The target is a TetR-like C-terminal domain-containing protein from Streptomyces, possibly just one domain of it. The binding site spreads over several helices and mixes aromatic, aliphatic and charged side chains.

Target sequence: AARAEVAKSTIYRWWKSKAPLVMDAYRTVVEHRMPDADTGTVAGDLTAFAAALYGVSAHPLRVLTLRGLMAEAQLDPAFAEPFQVWVESRRAVVLALLARGVDRGELPVDADLEAATDQLFGLFWYRLLVGHRELDPAEVPDHVELLLHGLRAERRP

Starting design, a 77-residue minibinder with two helices: GKLSKKELKKMDEFIGRALKRVLKELFKEDVREELEDDDDFSDEELEELIEELVKELEKIMDKHFKEAREKYKDYPY

All structures here are computed, and each outcome rests on a prediction about the interface, not on a measured affinity.

The binder's first helix runs from target P82 and W86, past L69 and E72, toward W14. Its second helix returns along target A7, I11, W15 and Y26. Substitutions always refer to the binder, and each variant is made from, and compared with, the best design so far.

How would R21S change the interaction with the target? By prediction, it likely wouldn't. Binder R21, in the first helix, forms a salt bridge with target E72, while the short serine makes no lasting contact. The bridge appears dispensable in the starting design, which remains the best design so far.

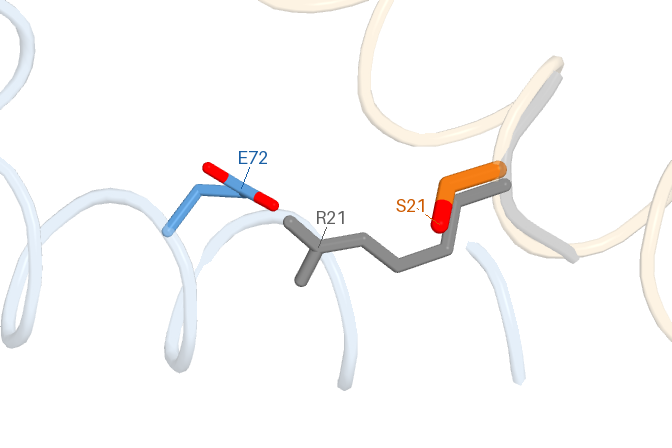
R21S beside target E72, with the old side chain in gray, the new one in orange and target residues in blue. In every panel, a dashed line is a polar contact in that particular model; only those that persist from model to model count as bonds in the text.

Should I expect L3P+Y77L to leave binding intact, or change it? Expect it to stay intact. Both positions lie in the binder's terminal loops. Proline touches target V85 as leucine does, and the new leucine at 77 keeps target H32 but not R33. Binder K10 also leaves target P82, at no evident cost. Neither substitution is kept.

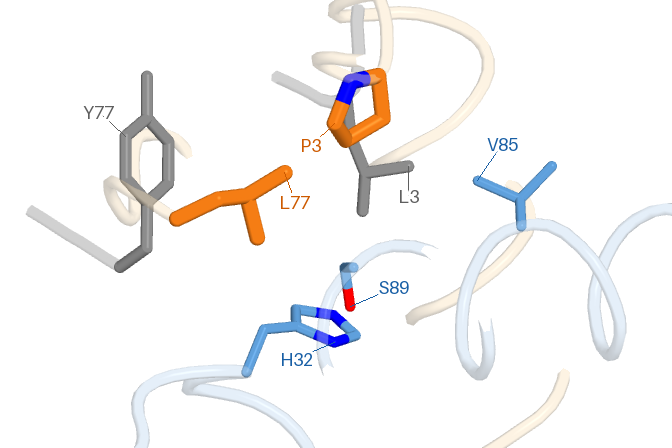
L3P+Y77L near target H32, V85 and S89, with the old binder laid onto the new pose.

May I ask whether K55E+I60V+P76D is bad news for binding? No, the predicted news is neither good nor bad. Binder positions 55 and 76 have no steady hold on the target before or after. At 60, in the second helix, the smaller valine stays against target W15 and trades Y12 for I11, which may preserve enough nonpolar packing. The starting design stays.

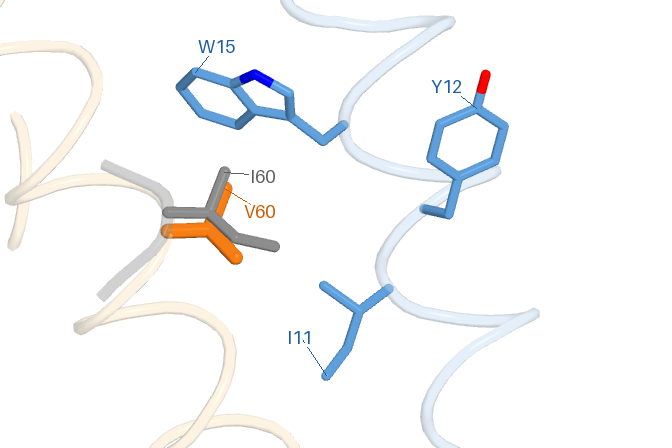
I60V with target I11, Y12 and W15.

How would E34V+I60T change the interaction? It is predicted to weaken it, and the variant cannot be placed reliably on the target. Valine cannot form the salt bridge that binder E34, in the first helix, makes with target R13. Threonine brings a hydroxyl to a position that otherwise rests against the rings of target Y12 and W15. Either could be costly, and both are dropped.

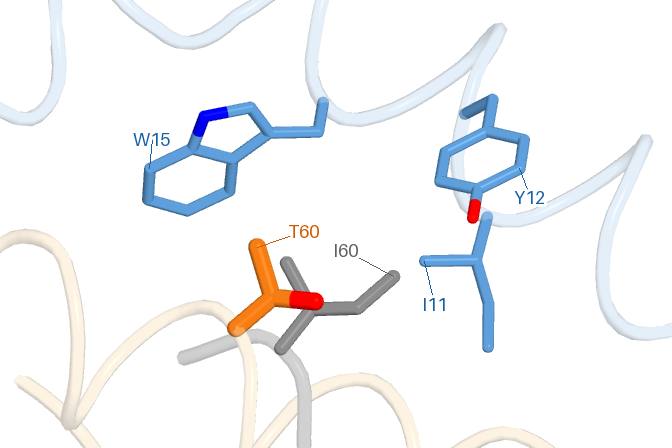
I60T with target I11, Y12 and W15.

Should I expect I60V+H64E to preserve binding, or change it? Predicted binding is preserved. Both second-helix positions still lie against target W15, although valine loses Y12. That tryptophan seems to tolerate some variety in its neighbors, but with no gain, the pair is not adopted.

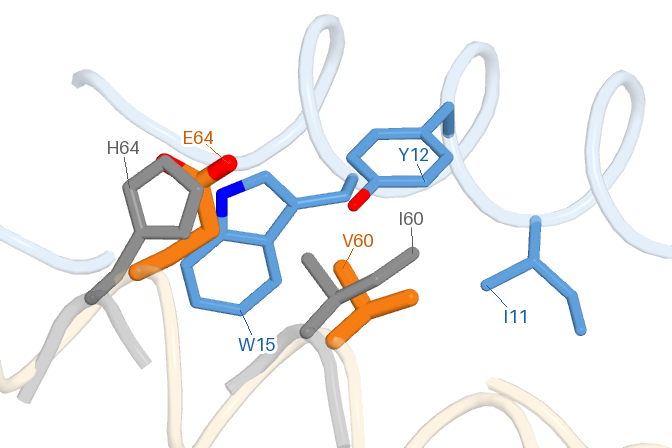
I60V+H64E near target I11, Y12 and W15.

Is R17G+F41Y+Y77E bad news for binding? No, the computed result is about the same. Glycine removes binder R17's salt bridges with target E72 and D76 and its packing against F79. Tyrosine in the connecting loop keeps contact with target R3, while the terminal glutamate lets go of target H32 and R33. Packing shifts along the first helix, but the contacts do not explain why the losses cost so little. The starting design again stays.

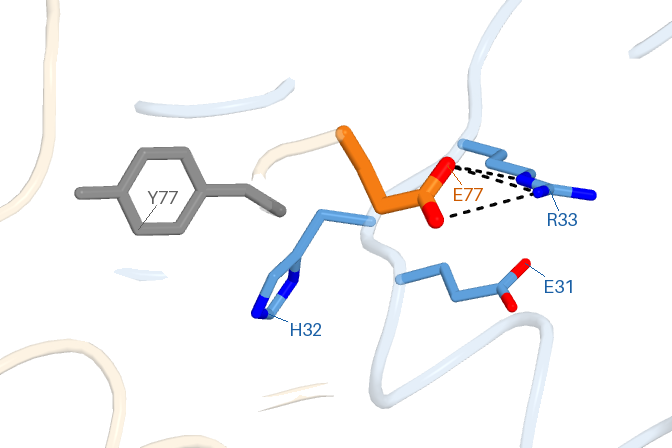
Y77E near target E31, H32 and R33.

How would G1S+M11F+L49Y change the interaction? It is predicted to strengthen it. At first-helix position 11, phenylalanine keeps target P82 and W86 and exchanges L69 for V29. At second-helix position 49, tyrosine settles against target A7, which leucine only grazes, and the terminal serine brushes target S89. Binder Y72 also gains target Y26. The larger aromatic surfaces may improve packing, though no substitution can be credited alone. All three pass into the new best design so far.

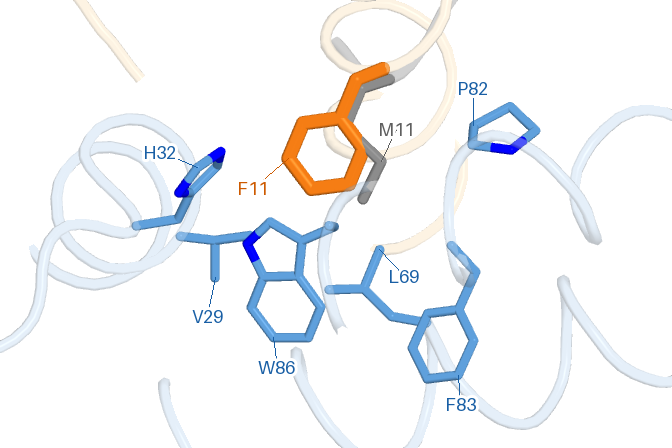
M11F among target V29, H32, L69, P82, F83 and W86.

Should I expect F14A+I60V+Y77I to leave binding intact, or change it? The prediction leaves it intact. Binder F14, in the first helix, nestles among target L69, E72, A73, F79 and F83, whereas alanine reaches only F79. Valine keeps target W15, and the terminal residue moves from target V30 and H32 to W86. New contacts from binder F11 to target F79 and binder I15 to target L69 may offset the missing ring. The variant is set aside.

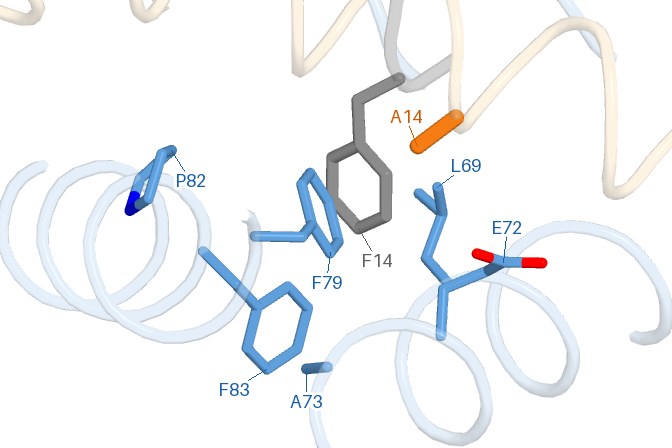
F14A among target L69, E72, A73, F79, P82 and F83.

May I ask whether R69M is bad news for binding? No, it's very good news: predicted binding improves greatly. Arginine at this second-helix position only skims target Y26, but methionine packs against both M23 and Y26. A flexible, uncharged side chain plausibly suits this hydrophobic patch better. Elsewhere, binder D12 loses its hydrogen bond to target Y26, and binder R21 gains target A71. R69M is carried forward.

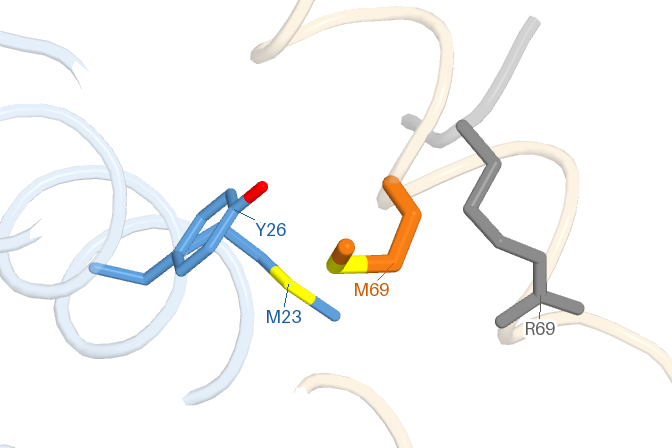
R69M beside target M23 and Y26.

How would F27K+K73L change the interaction? It is predicted to weaken it severely, leaving no trustworthy bound arrangement. Binder F27, in the first helix, lies against target I11 and W14, while loop residue K73 hardly reaches target E31. Putting a charge into the nonpolar contact is the likelier cause, though it is not tested alone. Both substitutions are discarded.

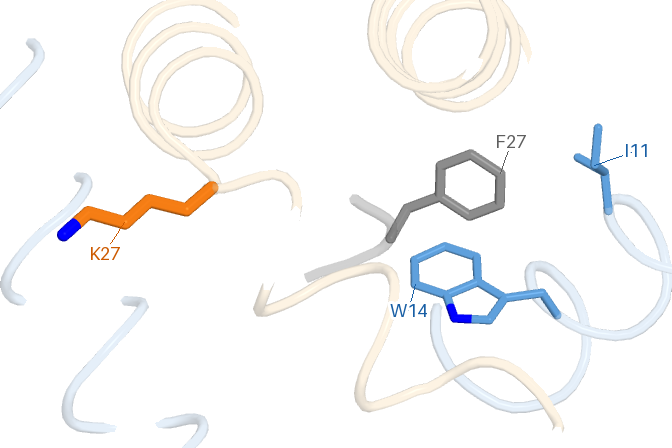
F27K near target I11 and W14, with the variant laid onto the earlier design's pose.

Should I expect A18Y+F27E+Y77W to preserve binding, or change it? Expect a large change for the worse, with no dependable placement on the target. Binder position 27 again receives a charge, now negative. Tyrosine may also be too bulky where binder A18 meets target L69, and tryptophan alters the terminal residue that touches target E31. These effects cannot be separated, and nothing is kept.

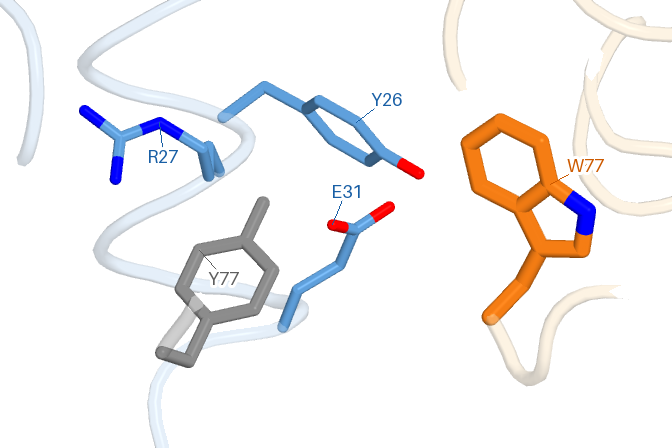
Y77W near target Y26, R27 and E31, with the variant laid onto the earlier design's pose.

Is F14A on its own bad news for binding? Yes, predicted binding is weaker. Phenylalanine contacts target L69, E72, A73, F79, P82 and F83, and alanine retains only F79, probably leaving a hollow unfilled. Binder F11 and I15 again pick up target F79 and L69, but that does not suffice here. The earlier tolerance of F14A may depend on its companion substitutions or on the design before R69M. Binder F14 stays.

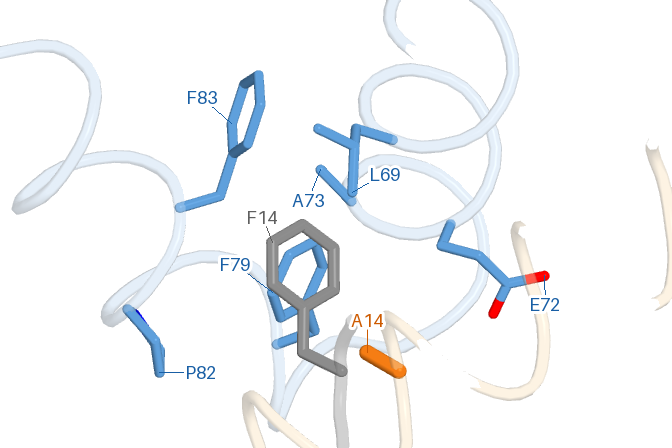
F14A with target L69, E72, A73, F79, P82 and F83.

How would V22I change the interaction? It would weaken it, according to the prediction. The binder's valine, in the first helix, touches the target's own V22 and L64. Isoleucine touches target L64 and T65 instead, while binder L26 loses target L61. The extra carbon may disturb a close fit between helices, so valine is retained.

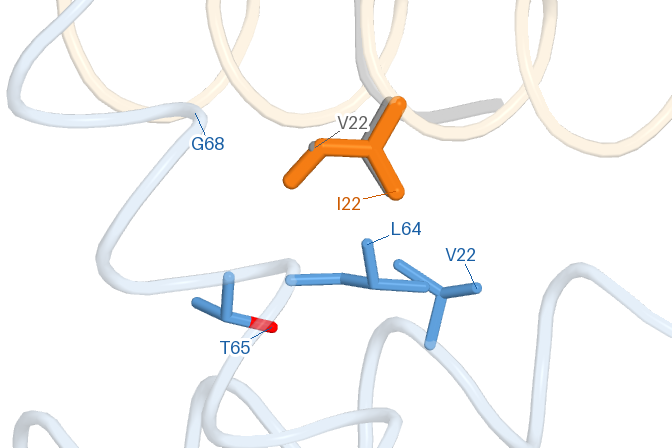
Binder V22I among target V22, L64, T65 and G68.

Should I expect R21Q to leave binding intact, or change it? Expect it to become much worse. Binder R21 lies against target A71 and forms a salt bridge with E72, which neutral glutamine scarcely reaches. Binder K10, E13 and R17 lose contacts too. Since R21S is tolerated in the starting design, lost charge cannot be the whole explanation: this later design may rely more on the bridge, or glutamine may unsettle its neighbors. Arginine stays.

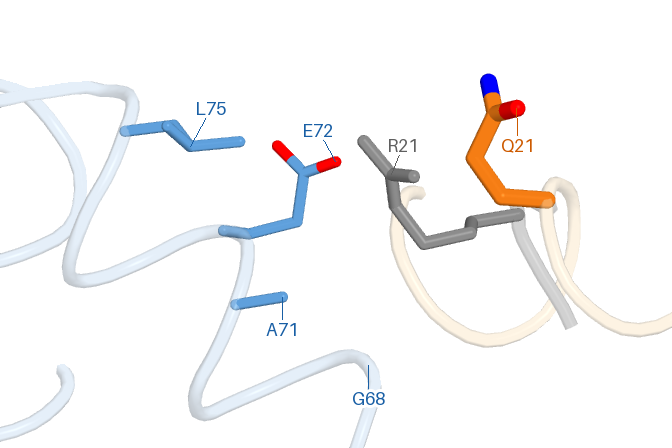
R21Q near target G68, A71, E72 and L75.

May I ask whether L3I+Y77W is bad news for binding? Yes, very bad: predicted binding falls sharply, and the binder's placement becomes uncertain. Before the change, binder L3 touches target V85 and binder Y77 touches target E31. These peripheral contacts do not explain the drop, as both positions tolerate other substitutions in earlier designs. Y77W recurs in poor variants but is never isolated. The pair is dropped.

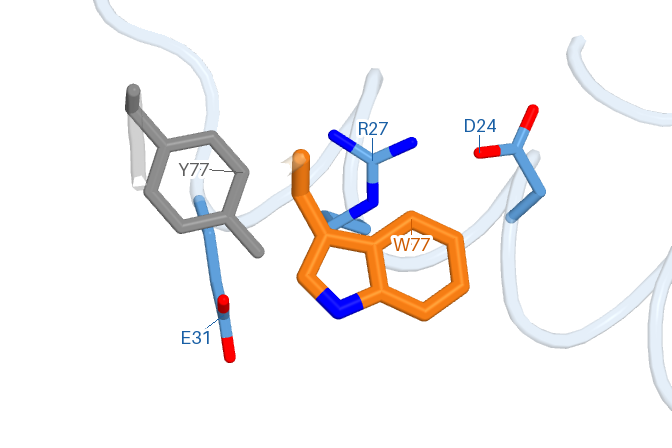
Y77W near target D24, R27 and E31, with the variant laid onto the earlier design's pose.

How would D12L+L53M change the interaction? It is predicted to strengthen it greatly. Binder D12, in the first helix, has no stable contact at this stage. Leucine packs against target Y26 and V30 and makes a backbone hydrogen bond to Y26. In the second helix, methionine at 53 keeps target I11 and adds A7 and T10. Both plausibly cover more nonpolar surface, though their shares are unknown. Together they give the new best design so far.

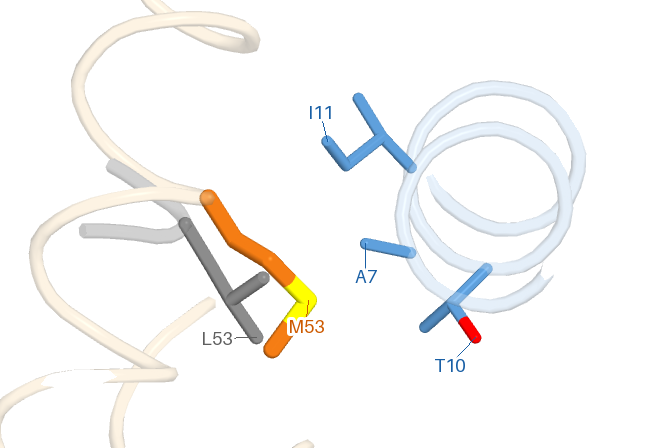
L53M beside target A7, T10 and I11.

Should I expect F14A+V22I+E52W to preserve binding, or change it? Expect a change for the worse. Tryptophan at second-helix position 52 reaches target A4 and A7, where glutamate has no regular partner, and isoleucine keeps target L64. However, alanine at 14 holds only target F79, and binder R17 loses its bridge to target D76. The added ring apparently cannot offset two substitutions that are each unfavorable alone. None is adopted.

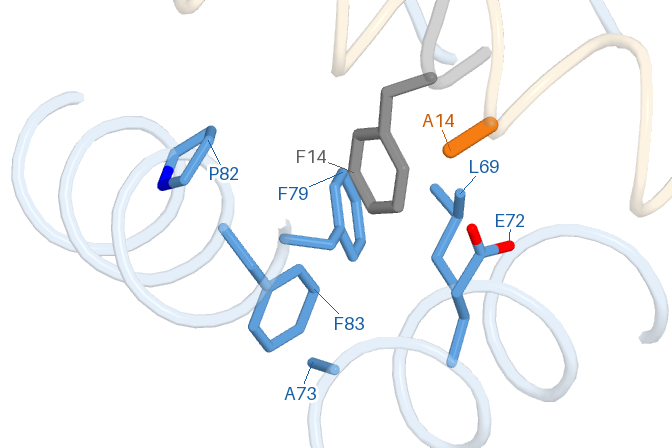
F14A surrounded by target L69, E72, A73, F79, P82 and F83.

Is F14A+G16A+V22I bad news for binding? Yes, the computed interaction is weaker. At first-helix position 16, alanine merely brushes target Y26, as glycine does. Isoleucine still meets target L64, and binder position 14 again loses everything except target F79. The added methyl at 16 seems to offer little compensation, and the variant is set aside.

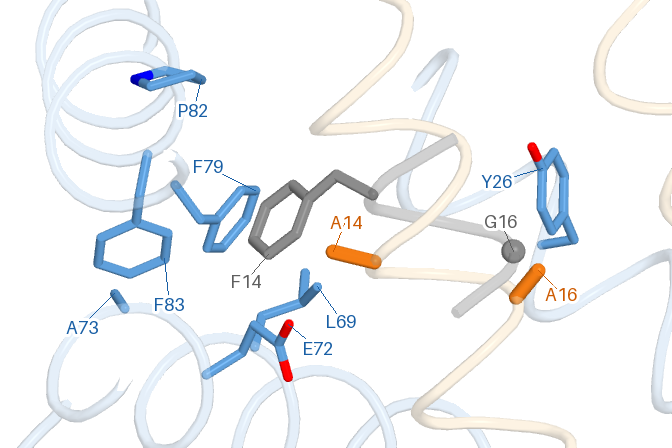
F14A+G16A near target Y26, L69, E72, A73, F79, P82 and F83.

The best design overall carries G1S+M11F+D12L+L49Y+L53M+R69M. It is predicted to bind far better than the starting design, and its interface is modelled with confidence.

Final sequence: SKLSKKELKKFLEFIGRALKRVLKELFKEDVREELEDDDDFSDEELEEYIEEMVKELEKIMDKHFKEAMEKYKDYPY

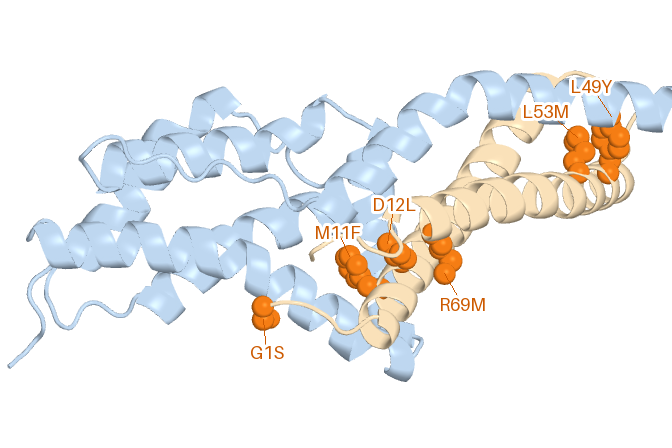
The whole final complex, with the target in pale blue, the binder in pale orange and side chains that differ from the start as orange spheres.

For this target, the predictions favor broad hydrophobic coverage from both binder helices. On the first, they favor a large ring at 14 among target L69, F79 and F83, and valine over isoleucine at 22 beside target L64. They also favor keeping arginine at 21 opposite target E72, at least in the improved design. Binder F27 against target I11 and W14, and a small residue at 18 against target L69, look worth preserving, although that evidence comes from combined substitutions.

On the second helix, the clearest predicted gain is methionine at 69 facing target M23 and Y26, though that contact is not a steady feature of the final model. Isoleucine or valine serves at 60 beside target W15. Across both helices, aromatic residues at 11 and 49, leucine at 12 and methionine at 53 are favored as parts of their combinations.

The predictions argue against alanine at 14, glutamine at 21 and isoleucine at 22, and less directly against a charge at 27, tryptophan at 77 and E34V+I60T. They also favor rechecking a seemingly tolerant position whenever the rest of the binder changes.